CzrA is a bacterial transcriptional repressor of the helix-turn-helix family. The site in this run spanned helices and neighbouring strands, mixing basic side chains with small and hydrophobic ones.

Target sequence: MTQGPERHAIPSDDALALVADRFRALADPLRLRLLRELMDGERSVQELVSRTGILQPSVSKHLAVLRAEGIVLRRPRGASVFYSIADPSVLELCEIVCRGLERRLSGHLEALSRPATRRSARR

Starting minibinder, 85 residues: NLRELFDEFEAKANEWFEARKRIKEGDLSEEEKEALLKELNEAFINDSQMLQLQIEDIMIESDDPEDKEIGREFDRLFDRIADAY

Co-folded model of the target and the binder:
Amino acid sequence: MTQGPERHAIPSDDALALVADRFRALADPLRLRLLRELMDGERSVQELVSRTGILQPSVSKHLAVLRAEGIVLRRPRGASVFYSIADPSVLELCEIVCRGLERRLSGHLEALSRPATRRSARR
Amino acid sequence: NLRELFDEFEAKANEWFEARKRIKEGDLSEEEKEALLKELNEAFINDSQMLQLQIEDIMIESDDPEDKEIGREFDRLFDRIADAY
């Protein structure tokens, strides 16, 4: 006699594949830069090109990848095309990861700044 | 259909590759080449942007295996464009 759905905290194998797809969409520095520029609101493709220095074909392709996963949405406005964050939980995820990385790098920088290590590297 | 849209986009991209080649091989200063390439790139984007968006919309919505294959062709072409830029 079944008592309601499973209470497992870890996603099923099928759900893990979907989760992996979303991580795959985020696993690109250029896509993360575009997401960073969208944090404060909607921007056009031209504005993203100008702000990032990423060439327009690359901006457009990366936004399409993000859009296919529901991370951003596209809004045509006259002759311009605008993008915005559709799923704010992605920004929260990125923030968590960034904070963890900052802690790790701060530890590495402190170790590298110790005077003894610099003297042994002179030639 | 997606094949027709892709073929049109590919034709525009091939024209862009050829014009780019002519500028790079031309007897011009590096500054003149850079200026002409910038103008060429802007014209290509303006000429092809709507077509690109149509292709992308179909790629996202379609479950047709032929459309998925065309989408992979489009992705490869786009990578070549970006690499050439």

The binder faced the site with its second and third helices and its C-terminal residue. Each candidate carried one binder mutation and was compared with the working design, the best so far. Structures and outcomes alike came from computer prediction, with nothing measured in an assay.

## Candidate 1: L53E

Leu53, on the binder's second helix, rested against the target's strand residues Arg74 and Val81. Glutamate here was predicted to destabilize the complex. The variant could not be placed reliably; despite the nearby arginine, losing hydrophobic cover for Val81 probably cost more than a charge could offer.

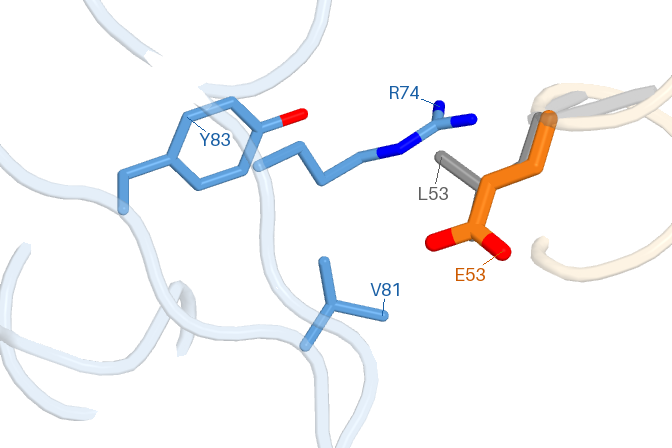
L53E laid onto the earlier pose near Arg74, Val81 and Tyr83, with the old side chain gray, the new one orange and target residues blue. Dashes in these pictures mark polar contacts in a single prediction; the text counts only contacts that most of the models share.

## Candidate 2: K24R

Lys24, on the binder's first helix, had no persistent contact with CzrA. Swapping it for arginine left predicted stability essentially unchanged, and lysine stayed. The pose was uncertain, but a conservative change away from the interface would be expected to matter little.

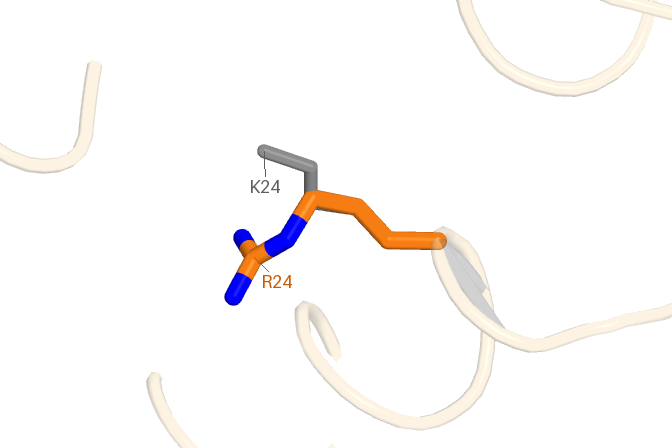
K24R laid onto the earlier pose, with no target residue close enough to draw.

## Candidate 3: D57E

The binder's Asp57, in the second helix, formed salt bridges with the target's Arg67 and Arg74. Lengthening it to glutamate was predicted to destabilize the complex and left the binding mode unclear. Since the charge was preserved, the carboxylate's exact position probably mattered.

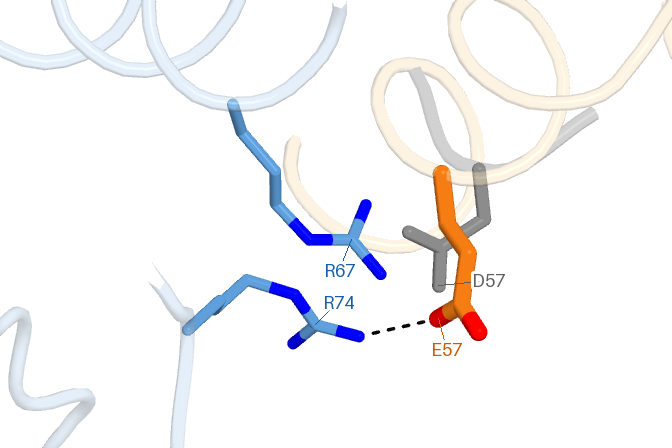
D57E beside the target's Arg67 and Arg74.

## Candidate 4: F78G

On the binder's third helix, Phe78 lay against the target's Pro57 and Lys61. With glycine, the prediction was a destabilized complex. No dependable pose emerged, but glycine offers no side chain to pack and tends to loosen helices, and either could have hurt.

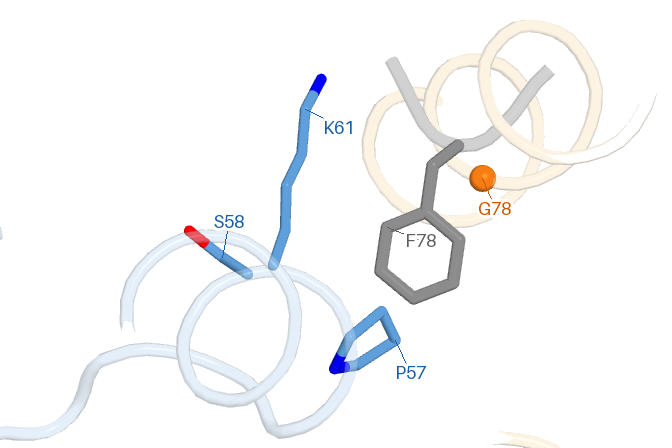
F78G near the target's Pro57, Ser58 and Lys61.

## Candidate 5: E56S

Glu56, in the binder's second helix, only grazed the target's Ala64 and Arg74. Serine was predicted to destabilize the complex. The docking was ambiguous, though the result hinted that glutamate's length or charge contributed more than its light contacts implied.

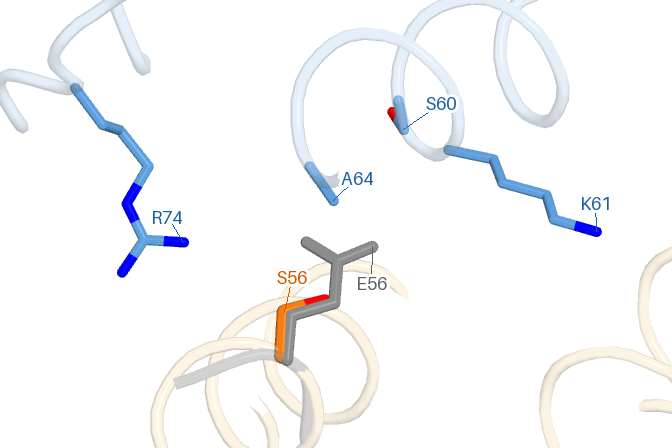
E56S laid onto the earlier pose near the target's Ser60, Lys61, Ala64 and Arg74.

## Candidate 6: Q52N

The binder's Gln52, a turn earlier, brushed the target's Ser60. Shortening it to asparagine destabilized the predicted complex. Without a trustworthy pose the cause remained open; shorter reach and asparagine's poorer fit in helices were both plausible.

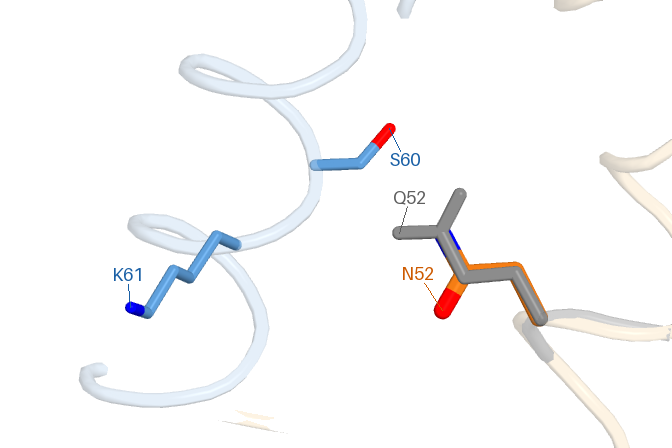
Q52N laid onto the earlier pose near the target's Ser60 and Lys61.

## Candidate 7: E56K

This mutation reversed the charge of the binder's Glu56, at the fringe of the target's Ala64 and Arg74. Lysine was predicted to destabilize the complex, and its placement was unresolved. Length alone apparently did not suffice, and a positive charge may have been unwelcome near the target's Lys61 and Arg74.

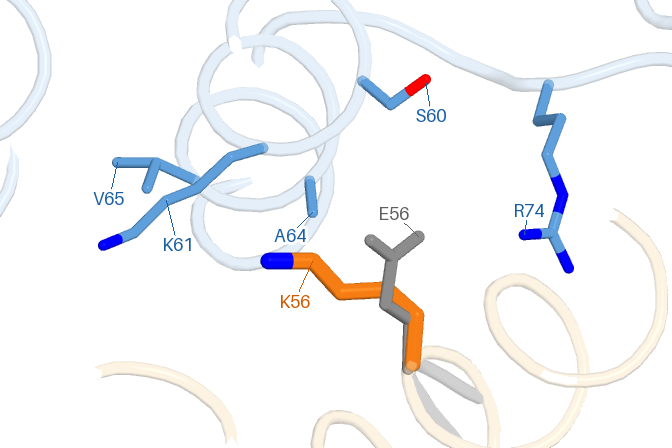
E56K laid onto the earlier pose near the target's Ser60, Lys61, Ala64, Val65 and Arg74.

## Candidate 8: F78L

Leucine replaced the binder's Phe78, whose ring met the target's Pro57 and Lys61. The change was predicted to stabilize the complex and entered the working design. Leu78 kept only the Lys61 contact. Meanwhile, the binder's Gln52 gained a hydrogen bond to the backbone of Pro57, and its Tyr85 lost contact with that proline. A less bulky side chain may have let the helices settle differently.

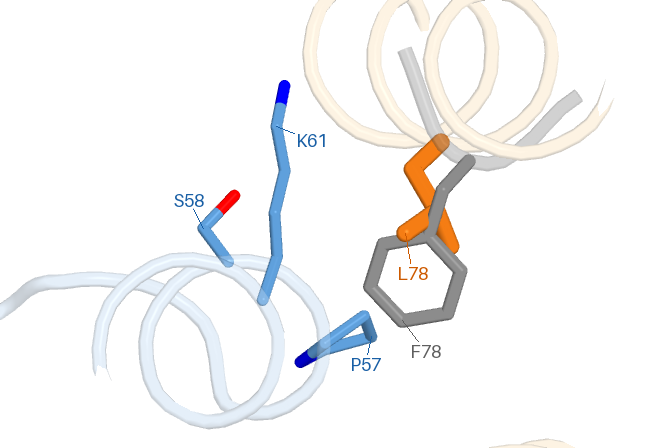
F78L near the target's Pro57, Ser58 and Lys61.

## Candidate 9: E56D

In the updated design, the binder's Glu56 hydrogen-bonded to the target's Ser60 and leaned on Ala64. Aspartate was predicted to destabilize the complex. It retained Ala64 but lost the Ser60 bond, presumably for lack of reach, and a new hydrogen bond from the binder's Gln49 to the target's Gln56 did not compensate.

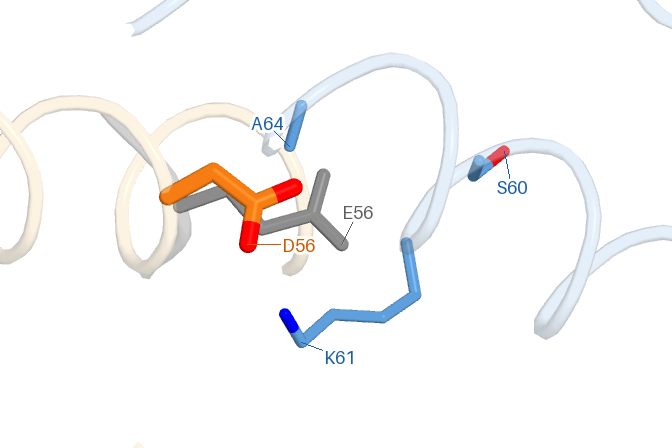
E56D near the target's Ser60, Lys61 and Ala64.

## Candidate 10: A82I

Ala82, on the binder's third helix, scarcely reached the target's Leu55 and Ser58. Isoleucine stabilized the complex in the prediction and was carried forward. It sat against Ser58, probably filling space that alanine had left empty.

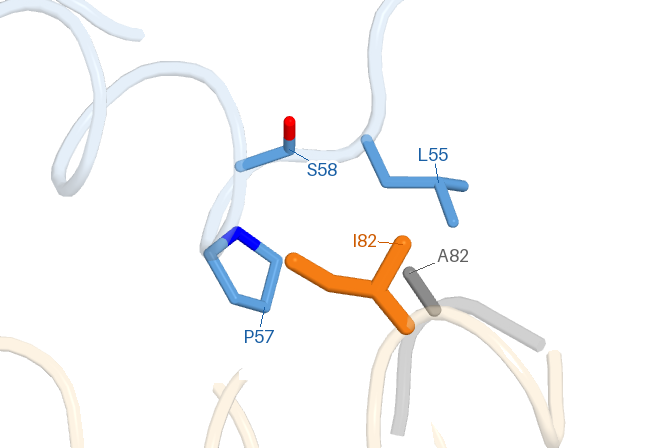
A82I near the target's Leu55, Pro57 and Ser58.

## Candidate 11: I82F

The binder's new Ile82, in contact with the target's Ser58, was enlarged to phenylalanine. This was predicted to destabilize the complex severely. No convincing pose remained, suggesting that the space could take a branched aliphatic group but not a rigid ring.

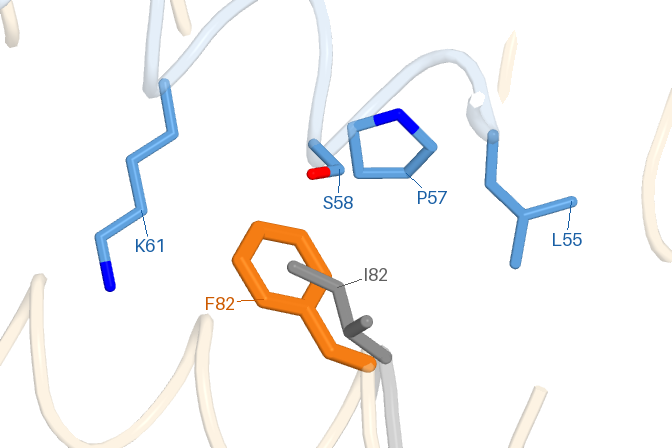
I82F near the target's Leu55, Pro57, Ser58 and Lys61.

## Candidate 12: E56D

Aspartate was tried again with Ile82 present, where the binder's Glu56 contacted just the target's Ala64. The predicted effect was destabilizing. Asp56 still met Ala64; the binder's Leu53 and Tyr85 picked up the target's Arg74 and Pro57, respectively, while Gln52 lost its backbone hydrogen bond. These shifts gave no clear explanation, but the preference for glutamate held in both backgrounds.

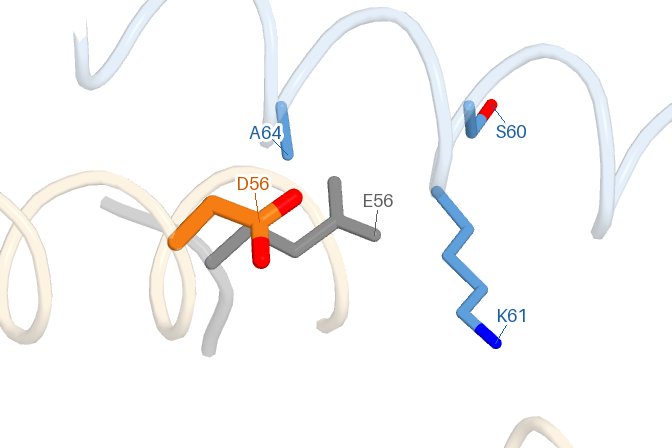
E56D near the target's Ser60, Lys61 and Ala64.

## Candidate 13: Y85N

The binder's terminal Tyr85 lay against Leu55 in a target loop. Asparagine was predicted to destabilize the complex. It still touched Leu55, but a small polar amide presumably covered the leucine less well than an aromatic ring.

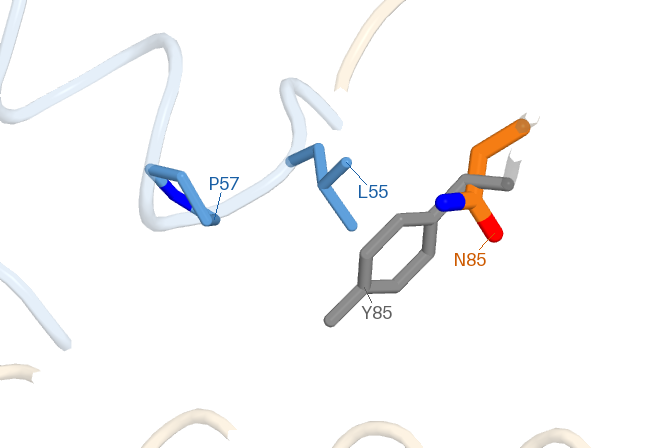
Y85N near the target's Leu55 and Pro57.

## Candidate 14: L53A

Here the binder's Leu53, then nestled against the target's Val81, was trimmed to alanine. A large destabilization of the complex was predicted. Ala53 lost Val81 and only skimmed Arg74. Together with L53E, this pointed to a need for hydrophobic bulk against the strands.

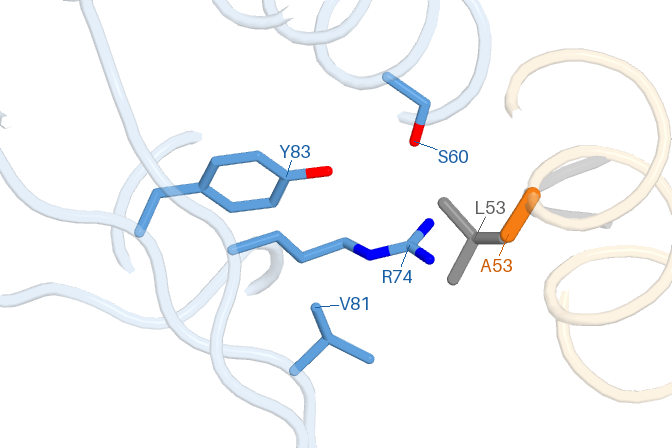
L53A near the target's Ser60, Arg74, Val81 and Tyr83.

## Candidate 15: D57N

Asparagine kept the size of the binder's Asp57 while removing the charge that paired with the target's Arg67 and Arg74. It was predicted to destabilize the complex strongly, and the binder's position became uncertain. Read alongside D57E, this suggested that the arginines needed both a negative charge and aspartate's geometry.

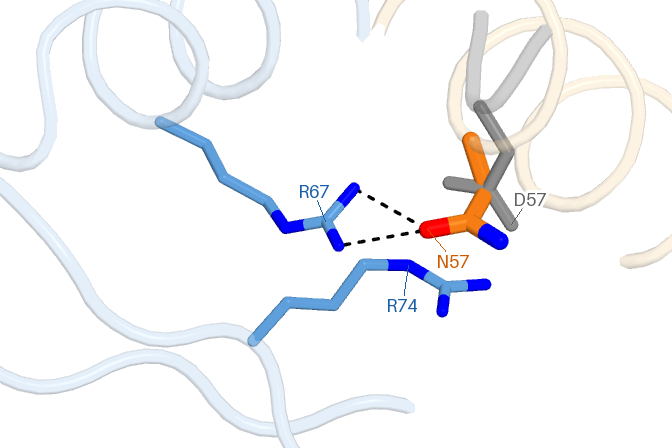
D57N beside the target's Arg67 and Arg74.

## Candidate 16: I60L

Ile60, on the binder's second helix, covered the target's Ala64 and Ala68. Its isomer leucine was predicted to destabilize the complex. Leu60 traded Ala64 for Arg67 while keeping Ala68. The binder's Leu53 again gained Arg74 and Tyr85 gained Pro57, while Gln52 lost its backbone bond. Isoleucine's branching may have suited the alanine patch better.

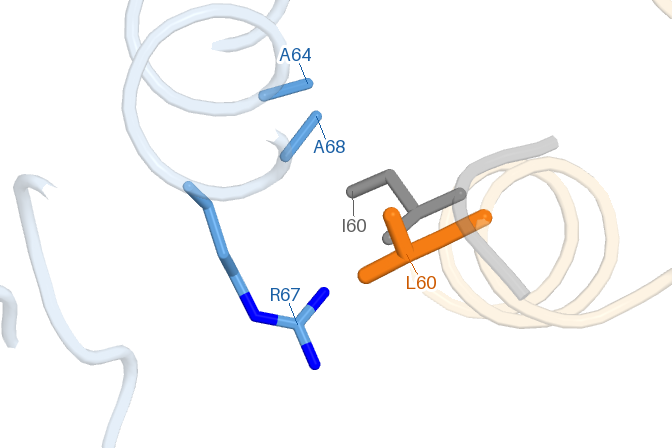
I60L near the target's Ala64, Arg67 and Ala68.

## Candidate 17: L78R

The binder's Leu78, alongside the target's Lys61, became arginine. The mutation was predicted to stabilize the complex and joined the working design. Arg78 preserved the Lys61 contact and hydrogen-bonded to the backbone of the target's Ser60. The binder's Glu56 gained a salt bridge to Arg74, Leu53 reached Arg74 and Tyr85 reached Pro57, while Gln52 lost its backbone bond. Arginine's flexible stem probably packed as leucine had, with its tip adding a polar link.

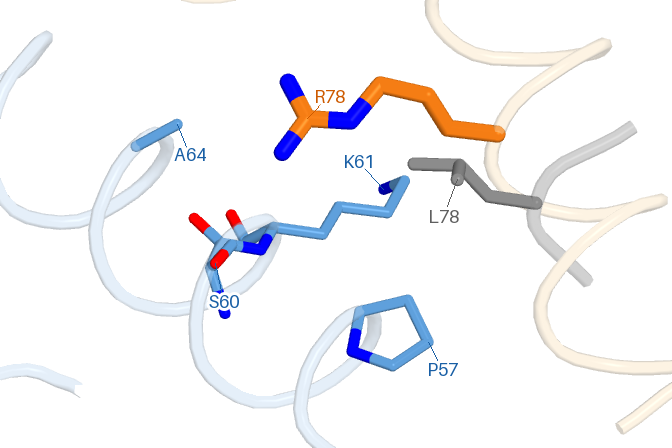
L78R near the target's Pro57, Ser60, Lys61 and Ala64.

## Candidate 18: I45Y

Ile45, on the binder's second helix, abutted the target's Gln56. Tyrosine was predicted to stabilize the complex and was kept. Its partner was still Gln56, so the contacts did not explain the gain, although a ring could offer the glutamine a broader surface.

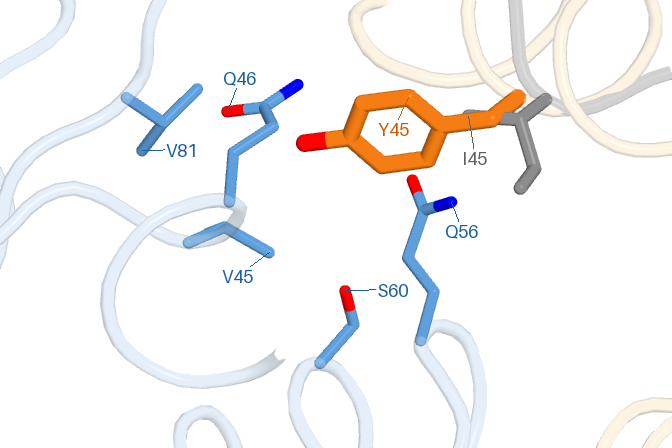
I45Y near the target's Val45, Gln46, Gln56, Ser60 and Val81.

## The final design

The best design overall carried I45Y/F78R/A82I, with position 78 having passed through leucine. Its complex was predicted to be far more stable than the starting one, and its interface was modelled with confidence.

Final sequence: NLRELFDEFEAKANEWFEARKRIKEGDLSEEEKEALLKELNEAFYNDSQMLQLQIEDIMIESDDPEDKEIGREFDRLRDRIIDAY

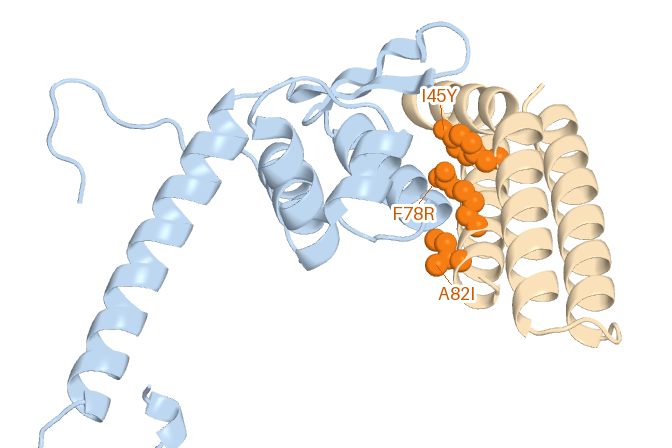
The final complex, with the target pale blue, the binder pale orange and the side chains that differ from the start as orange spheres.

## What CzrA wants from a binder

On the binder's second helix, the predictions favored Asp57 bridging the target's Arg67 and Arg74, Glu56 reaching Ala64 and Arg74, and Leu53 covering Val81 and Arg74. Around that core, they preferred Ile60 against Arg67 and Ala68, Tyr45 against Gln56, and glutamine over asparagine at binder position 52.

On the third helix, they favored a long, flexible side chain at position 78 beside the target's Lys61, with arginine the best tried, although its Ser60 hydrogen bond was not seen in the final model. Ile82 fitted against Pro57, Ser58 and Lys61, and the terminal Tyr85 covered Leu55 and Pro57. The binder's Asp79 paired with Lys61 and its Gln49 met Val81, but neither was varied.

The predictions argued most strongly against neutralizing the binder's Asp57, shrinking Leu53 or putting phenylalanine at 82. They also disfavored an acid at 53, glycine at 78, a small polar residue at 85, and shortening Glu56 or reversing its charge. Even D57E and I60L lowered predicted stability, so side-chain length and shape appeared to matter alongside charge and hydrophobicity.